# Reshaping a nanobody against an ArsR family regulator

The target was an ArsR family transcriptional regulator, or possibly one domain of it, from a Candidatus Aenigmatarchaeota archaeon.

Target sequence: MLWDDVSFVLGSPLAKKILIVINESKEPIAPVQISKLTKIQRTNVSKKLIPLVEKKLVICVNPESRKWRFYEITPKGREVLEKLNRMQ

Starting nanobody sequence: EVQLQASGGGFVQPGGSLRLSCAASGYISSSRVIGWFRQAPGKEREFVSAIFGSVETFTYYADSVKGRFTISRDNSKNTVYLQMNSLRAEDTATYYCAPMSLGSLLTGSTSIAYWGQGTQVTVSS

Co-folded model of the target and the binder:
């Protein structure tokens, strides 16, 4: 459940970076922007967004778009990051 | 409203080093983006470096300083540092620190509401 999601993010440095950047954005953010901020190649950002959405840690706010899609963190995603922060 | 004060400037020879400090008058969340900027006489203010992050630290550098400058943070002292190594005459400027947004990093914007006082760095032989 939630601890499975914490373990996933903890064990995936790319997913952790992506989730953190999405959380710190005050506006929905696109994969190309995430790529710029994280220095992760855009294709790898897109690949890691799939499980983050499946686990409901982030959500695409405009899934119907044929151009840039934008993502934001969910309450569950914030909870995962809070638990990771407490483990430091 | 938190005020940021830059300090640590001075006179240094080319190739030398300086460490600037950006101290806050109040608490700054580690997720808050703090940026360093500089302005040389007759030039526009430009981005130098930025730091943010709580679980993982993210750092950013302008191409002109990459590899020579290092930004860091000491949360126990509520202070951000800019370590400047291999200084060149072109680094001569007044340096400022200010809070900024991730949006500003993405666009390269220097539209900041309040800059505060800066600290002078002069690199000359």
């Amino acid at each position: 459940m939630l601890w499975d999601d914490v373990s996933f993010v903890l064990g995936s440095p790319l997913a952790k970076k992506i989730l953190i950047v999405i959380n710190e954005s005050k506006e929905p953010i696109a994969p190309v922007q995430i790529s710029k901020l994280t220095k992760i190649q855009r294709t790898n950002v897109s690949k890691k967004l799939i499980p983050l959405v499946e686990k409901k840690l982030v959500i695409c706010v405009n899934p119907e778009s044929r151009k840039w899609r934008f993502y934001e963190i969910t309450p569950k995603g914030r909870e995962v990051l809070e638990k990771l922060n407490r483990m430091q | 409203e938190v005020q940021l004060q830059a300090s640590g400037g001075g006179f240094v020879q080319p190739g030398g080093s300086l460490r600037l400090s950006c101290a806050a008058s109040g608490y700054i969340s580690s997720s808050r983006v703090i940026g360093w900027f500089r302005q040389a006489p007759g030039k526009e203010r430009e981005f130098v470096s930025a730091i943010f992050g709580s679980v993982e630290t993210f750092t950013y550098y302008a191409d002109s300083v990459k590899g020579r400058f290092t930004i860091s943070r000491d949360n126990s002292k509520n202070t951000v540092y800019l370590q400047m190594n291999s200084l060149r005459a072109e680094d001569t400027a007044t340096y400022y620190c200010a809070p900024m947004s991730l949006g500003s990093l993405l666009t390269g914007s220097t539209s900041i509401a309040y800059w505060g006082q800066g600290t002078q760095v002069t690199v000359s032989s």

The site was mostly helical. The binder's CDR2 loop lay against the target's Lys16, Lys17, Ile20 and Val21, a patch of hydrophobic surface and positive charge. CDR3 covered the target's Leu37 and its neighbors, and the target's Glu24 was within reach of all three CDRs.

All structures and changes in binding described here were predicted, not measured. Residues are numbered sequentially along each chain, not by an antibody scheme. Every substitution was made in the binder, on the running best, which at first was the starting design.

## 1. Positions 54 and 106

This variant had glutamate in place of Ser54, which grazed the target's Glu24, Asn85 and Gln88, and isoleucine in place of Leu106, which packed against the target's Gln33, Lys36 and Leu37. It was predicted to perform worse than the running best and was set aside. No reliable pose emerged. Charge repulsion from the target's Glu24 or a poorer fit of the branched isoleucine could have been responsible.

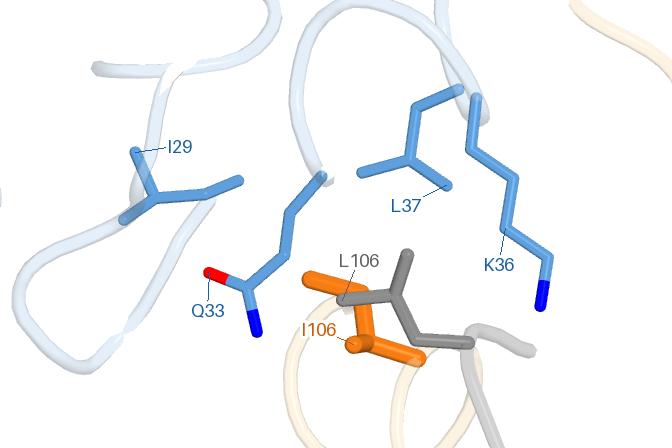
Isoleucine (new, orange) in place of Leu106 (old, gray), with the target's Ile29, Gln33, Lys36 and Leu37 in blue. These views use one predicted model apiece and draw its polar contacts as dashes; only those that persist from model to model count as bonds in the text.

## 2. Positions 55 and 103

Phenylalanine went in place of Val55, and arginine in place of Gly103. The valine packed on the target's Lys16, Ile20 and Asn85, with a backbone hydrogen bond to Gln88, while the glycine had no steady contact. The prediction was that the binder would bind far better, and this became the running best.

Phe55 packed against all four of those target residues, and Arg103 formed a salt bridge with the target's Glu27 and a hydrogen bond to the Pro28 backbone. The binder's Glu56 also gained a salt bridge to the target's Lys16. More buried surface and better charge pairing probably both helped.

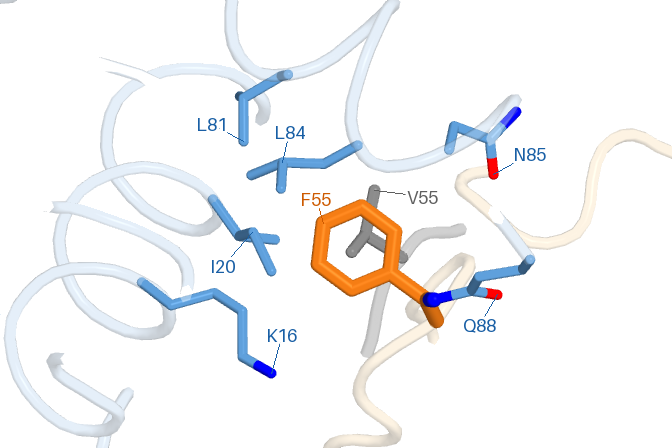
Phenylalanine in place of Val55, among the target's Lys16, Ile20, Asn85 and Gln88.

## 3. Positions 52 and 105

Next came tryptophan in place of Phe52, which rested on the target's Glu24, and isoleucine in place of Leu105, which rested on the target's Leu37. In the model, this variant seemed to bind less strongly than the running best, and it was dropped.

Trp52 hydrogen-bonded to Glu24, and both new residues touched Leu37. However, the binder's framework residue Tyr60 lost its packing and hydrogen bond with Leu37, perhaps crowded out by the larger ring.

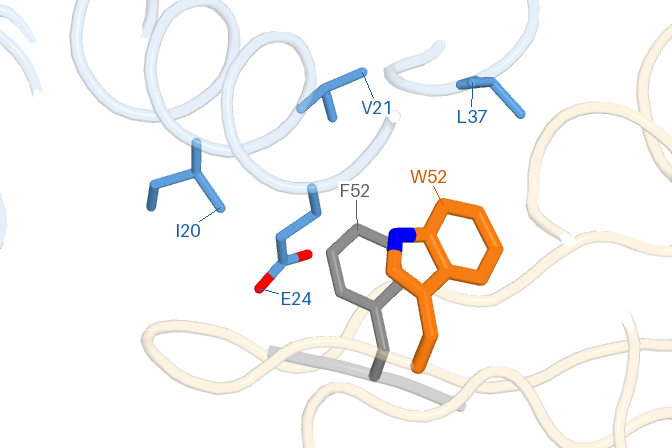
Tryptophan in place of Phe52, near the target's Glu24 and Leu37.

## 4. Positions 31 and 112

This variant carried asparagine in place of Ser31, which now only brushed the target's Glu24, and serine in place of Ile112, which had no steady contact. With these substitutions, predicted affinity rose, and both were carried forward. Asn31 packed on Glu24, while Ser112 stayed off the target. The longer polar side chain may have helped, though an indirect effect from position 112 was also possible.

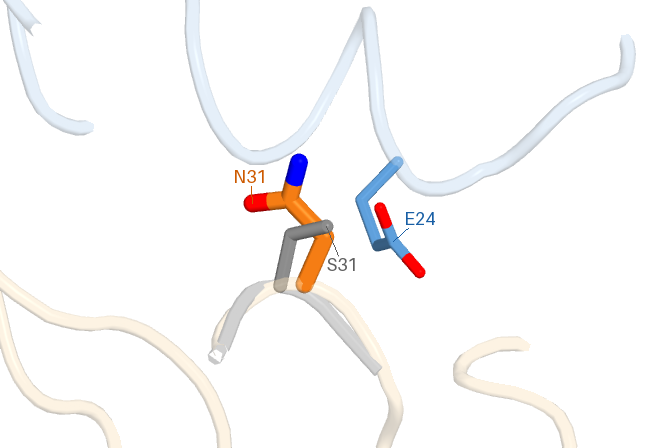
Asparagine in place of Ser31, beside the target's Glu24.

## 5. Positions 54 and 55

Tyrosine went in place of both Ser54, which skimmed the target's Asn85 and Gln88, and Phe55, which then packed on the target's Lys16 and Gln88. The computed outcome, relative to the running best, was a large loss, and neither was kept.

Tyr54 packed on Asn85, and Tyr55 on the target's Ile20, Asn85 and Gln88, but no longer on Lys16. Two adjacent rings may have been too bulky, or a hydroxyl may have been costly to bury.

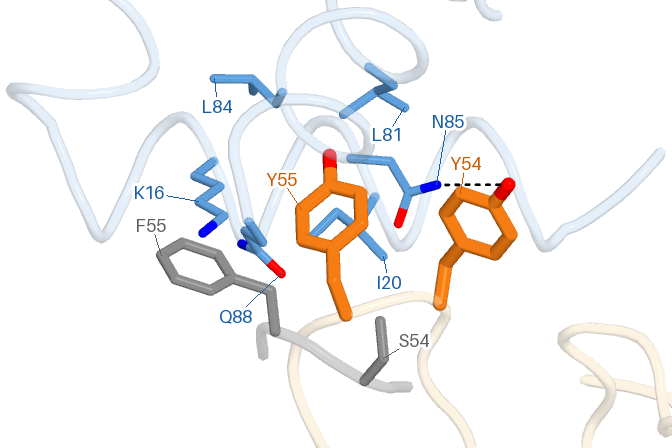
Tyrosines in place of Ser54 and Phe55, near the target's Lys16, Ile20, Asn85 and Gln88.

## 6. Positions 32 and 106

Glycine went in place of Arg32, which had no steady contact, and tryptophan in place of Leu106, which lay against the target's Gln33, Lys36 and Leu37. This form was predicted to perform far worse than the running best and was discarded. Its placement was uncertain. Tryptophan may have overfilled the leucine's space, and glycine may have loosened CDR1.

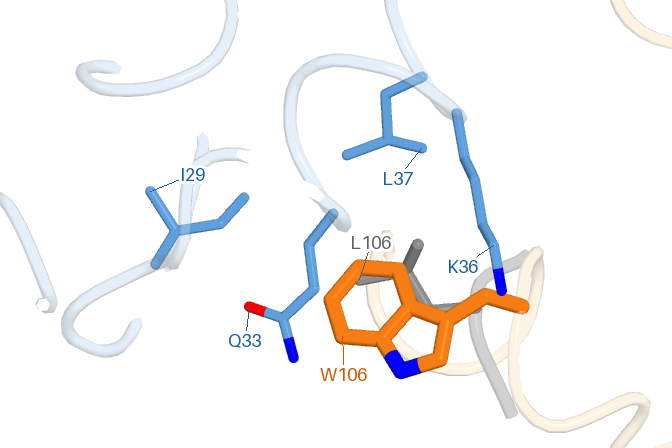
Tryptophan in place of Leu106, beside the target's Gln33, Lys36 and Leu37.

## 7. Positions 52 and 106

This variant had leucine in place of Phe52, which covered the target's Glu24, and isoleucine in place of Leu106, which met the target's Gln33, Lys36 and Leu37. The binder was expected to bind far worse, so the running best stood. As in variant 1, Ile106 came with no dependable pose, hinting that shape mattered there as well as hydrophobicity.

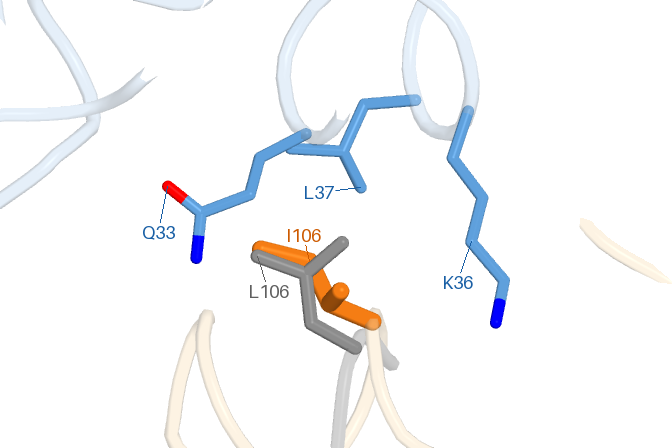
Isoleucine in place of Leu106, facing the target's Gln33, Lys36 and Leu37.

## 8. Positions 54 and 58

Glutamine went in place of Ser54, which lightly touched the target's Asn85 and Gln88, and tyrosine in place of Phe58, which packed on the target's Lys17, Ile20 and Val21. The variant appeared, by prediction, to bind much less strongly and was left behind. It had no trustworthy pose. An added hydroxyl might have suited that hydrophobic patch poorly, but the glutamine could also have contributed.

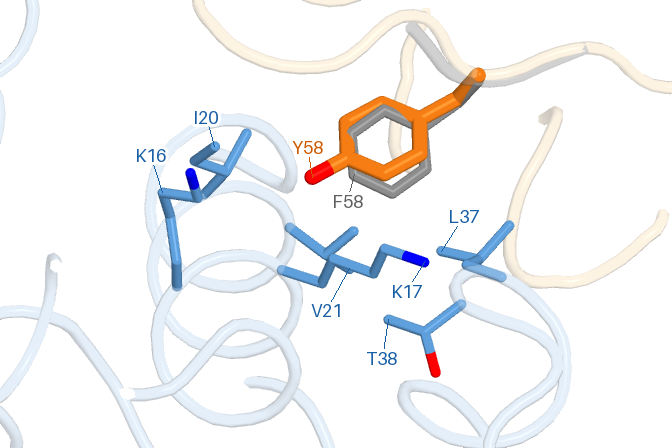
Tyrosine in place of Phe58, laid onto the earlier pose, with the target's Lys17, Ile20 and Val21.

## 9. Positions 52 and 54

Leucine went in place of Phe52, on the target's Glu24, and threonine in place of Ser54, at the fringe of the target's Asn85 and Gln88. Predicted affinity fell, and the pair was not kept.

Leu52 still packed on Glu24, while Thr54 made no steady contact. Leucine may have covered the surface less well than a flat ring. Because a pose survived here, Ile106 looked the likelier reason for losing it in variant 7.

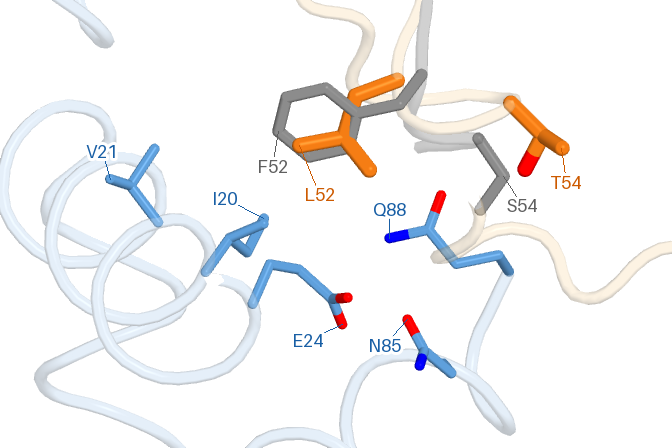
Leucine in place of Phe52 and threonine in place of Ser54, with the target's Glu24, Asn85 and Gln88.

## 10. Positions 52 and 58

This variant carried asparagine in place of Phe52, which packed on the target's Glu24, and threonine in place of Phe58, which packed on the target's Lys17, Ile20 and Val21. The modelled outcome was a large loss, and the running best remained. No convincing pose was found, plausibly because two small polar residues could not bury the surface that two rings had.

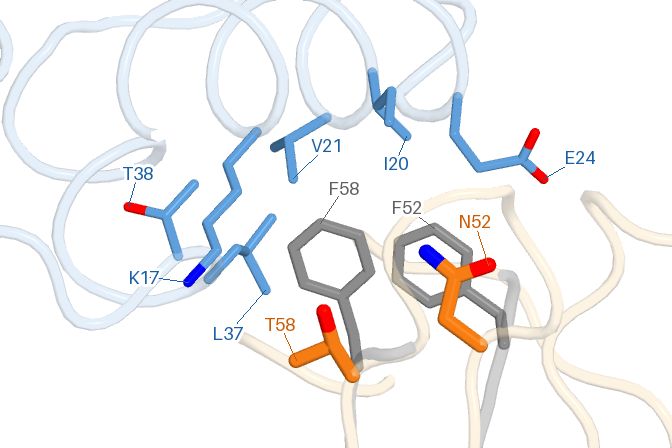
Asparagine in place of Phe52 and threonine in place of Phe58, laid onto the earlier pose, with the target's Lys17, Ile20, Val21 and Glu24.

## 11. Positions 105 and 106

Asparagine went in place of Leu105, and tryptophan in place of Leu106. Both leucines touched the target's Leu37, and Leu106 also reached its Gln33 and Lys36. This form was computed to perform far worse and was dropped. Its pose was unresolved. Making one residue polar and the other bulky probably disrupted the hydrophobic cover over Leu37.

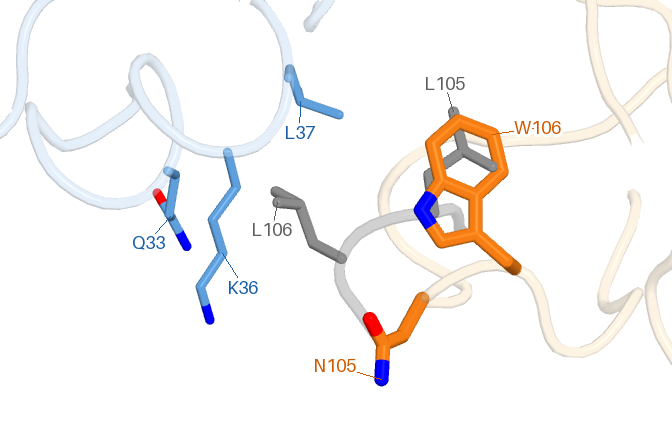
Asparagine in place of Leu105 and tryptophan in place of Leu106, laid onto the earlier pose, with the target's Gln33, Lys36 and Leu37.

## 12. Positions 31 and 56

Serine returned in place of Asn31, which packed on the target's Glu24, and tryptophan went in place of Glu56, which lay along the target's Lys16, Lys17 and Ile20 and formed a salt bridge with Lys16. The binder was predicted to bind far worse, and neither was retained.

Ser31 hydrogen-bonded to Glu24, and Trp56 packed on the target's Pro13 and Lys17. Removing the negative charge beside two lysines was a likely cost, though it was not tested alone.

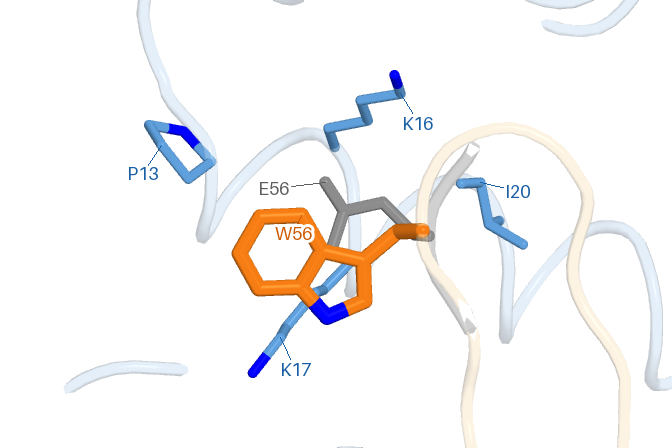
Tryptophan in place of Glu56, near the target's Pro13, Lys16, Lys17 and Ile20.

## 13. Positions 59 and 102

Glutamine went in place of Thr59, whose backbone hydrogen-bonded to the target's Lys39, and histidine in place of Leu102, which packed on the target's Val21, Glu24 and Leu37. In the prediction, the variant seemed to bind much less strongly, and it was discarded. It could not be placed reliably. Since position 59 bonded through its backbone, the polar histidine among hydrophobic target residues was the more natural suspect.

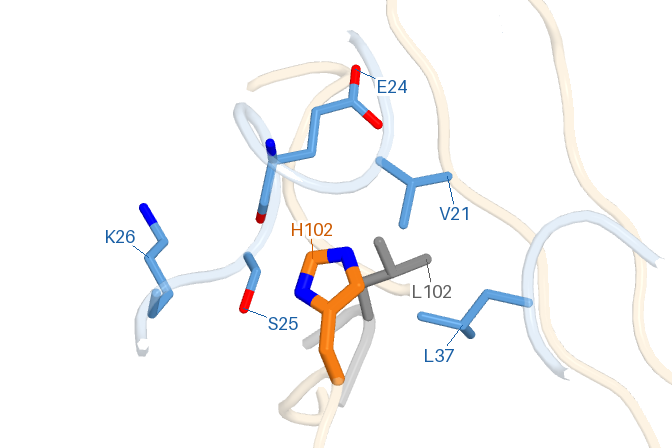
Histidine in place of Leu102, near the target's Val21, Glu24 and Leu37.

## 14. Positions 32 and 105

This variant had histidine in place of Arg32, which lacked a steady contact, and tryptophan in place of Leu105, which packed on the target's Leu37. Computed affinity fell sharply, so the running best stayed.

The pose shifted, with His32 still off the target and Trp105 only grazing Leu37. The binder's Glu56 lost its hold on the target's Lys16 and Lys17. Bulk in CDR3 may thus have disturbed contacts in another loop.

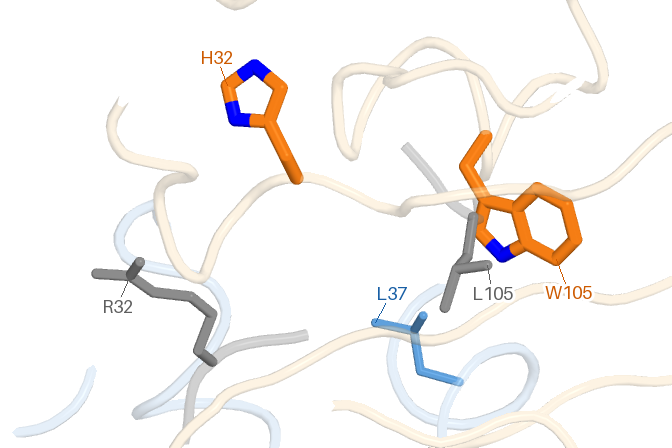
Tryptophan in place of Leu105 and histidine in place of Arg32, with the target's Leu37.

## 15. Positions 54 and 105

Glutamine went in place of Ser54, which brushed the target's Asn85 and Gln88, and phenylalanine in place of Leu105, on the target's Leu37. The predicted outcome was a large loss, and both were set aside.

Gln54 made a backbone hydrogen bond to the target's Glu24, and Phe105 stayed on Leu37. Elsewhere some contacts formed, but the binder's Phe55, Glu56 and Leu102 each lost one. The larger side chains may have unsettled the fit.

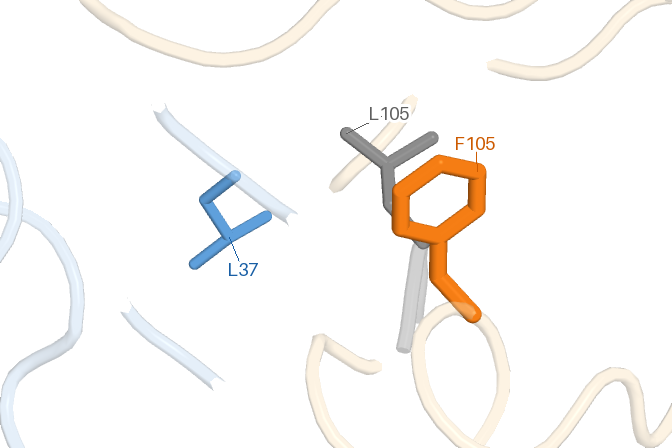
Phenylalanine in place of Leu105, against the target's Leu37.

## 16. Positions 32 and 55

Tyrosine went in place of Arg32, which had no steady contact, and isoleucine in place of Phe55, which packed on the target's Lys16 and Gln88. This form was predicted to perform better, and it became the running best.

Ile55 packed on the target's Lys16, Ile20, Leu81, Leu84 and Asn85, and the binder's Ser54 gained a hydrogen bond to Asn85. Isoleucine probably nestled into this hydrophobic pocket better than the ring had. Tyr32 remained off the target, but an indirect contribution could not be excluded.

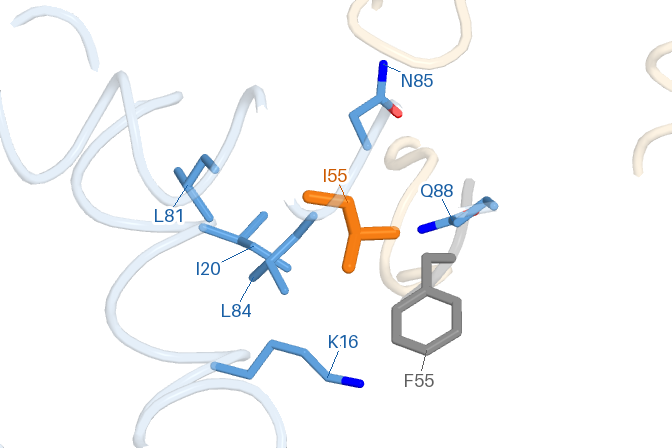
Isoleucine in place of Phe55, among the target's Lys16, Ile20, Leu81, Leu84 and Asn85.

## 17. Positions 31 and 54

Alanine went in place of Asn31, now only skimming the target's Glu24, and proline in place of Ser54, which hydrogen-bonded to the target's Asn85. The binder was expected to bind far worse, and the variant was dropped.

It adopted a different pose, with no steady contact for Ala31 and Pro54 just brushing the target's Gln33. Proline has no hydroxyl and restricts the backbone, so it may have distorted CDR2.

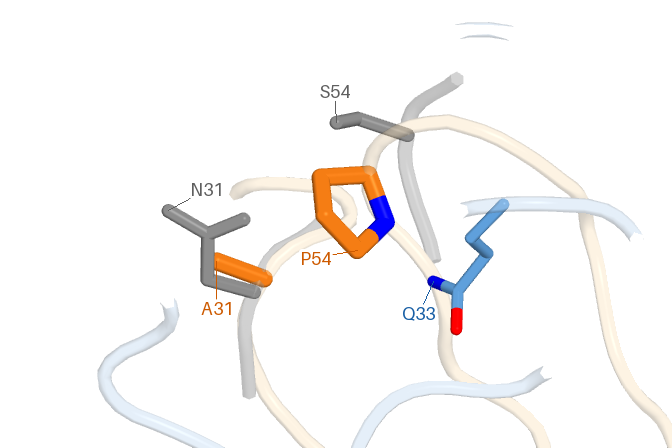
Proline in place of Ser54 and alanine in place of Asn31, with the old binder laid onto the new pose and the target's Gln33 drawn.

## 18. Positions 59 and 111

This variant carried phenylalanine in place of Thr59, whose backbone bonded to the target's Lys39, and aspartate in place of Ser111, which had no steady contact. It seemed, in the model, to bind about as strongly as the running best, which stayed in place. Phe59 kept the backbone bond and Asp111 stayed off the target, suggesting that neither side chain mattered much to the interface.

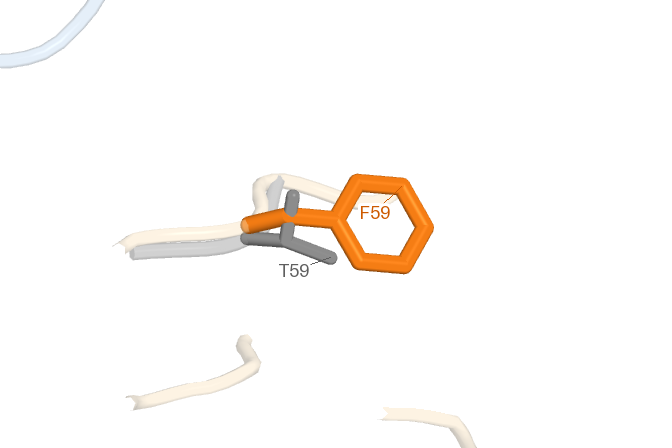
Phenylalanine in place of Thr59, with no target residue close enough to be drawn.

## 19. Positions 52 and 103

Glutamine went in place of Phe52, which packed on the target's Ile20 and Glu24, and lysine in place of Arg103, which packed on the target's Ser25 and Glu27 and formed a salt bridge with Glu27. Predicted affinity fell steeply, and neither was kept. No reliable pose emerged. Lysine preserved the charge without arginine's broad hydrogen-bonding group, but losing the ring at position 52 might have been enough.

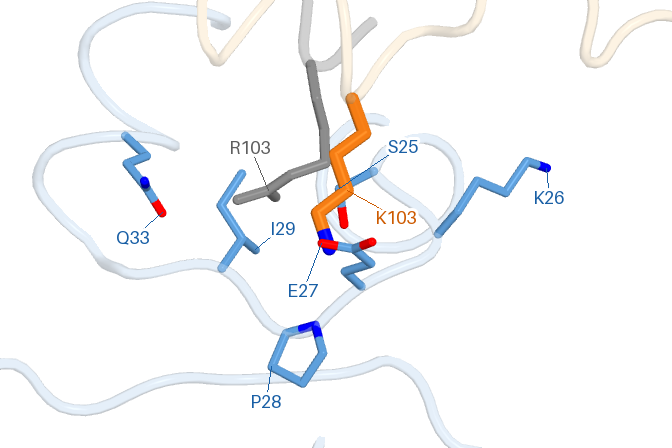
Lysine in place of Arg103, laid onto the earlier pose, near the target's Ser25, Glu27 and Pro28.

## What this target wants from a binder

The best design was variant 16, which differed from the start by Asn31, Tyr32, Ile55, Arg103 and Ser112. It was predicted to bind far better than the starting nanobody, with a confidently modelled interface.

Final sequence: EVQLQASGGGFVQPGGSLRLSCAASGYISSNYVIGWFRQAPGKEREFVSAIFGSIETFTYYADSVKGRFTISRDNSKNTVYLQMNSLRAEDTATYYCAPMSLRSLLTGSTSSAYWGQGTQVTVSS

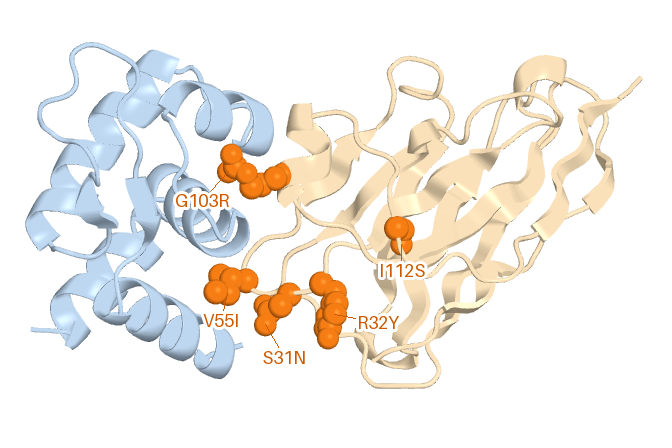
The whole final complex, with the target in pale blue, the binder in pale orange and the side chains that differ from the start as orange spheres.

Substitutions came in pairs, so preferences at single positions were inferences. In CDR2, the predictions favored phenylalanines at 52 and 58 over the target's Ile20, Val21 and Glu24, and isoleucine at 55 reaching its Leu81 and Leu84. They also favored a small serine at 54 beside the target's Asn85, and glutamate at 56 to pair with its Lys16.

In CDR3, they favored leucines at 102, 105 and 106 around the target's Leu37, assisted by the binder's Tyr60, and arginine at 103 facing the target's Glu27. Position 59 bonded through its backbone and tolerated a very different side chain, while the contacts did little to explain Tyr32 or Ser112.

The predictions argued against larger residues or proline at 54, polar replacements for the hydrophobic contacts, and removing the charge at 56. They also disfavored aromatic bulk at 105 or 106, where even variants with isoleucine were predicted to bind less well than those with leucine.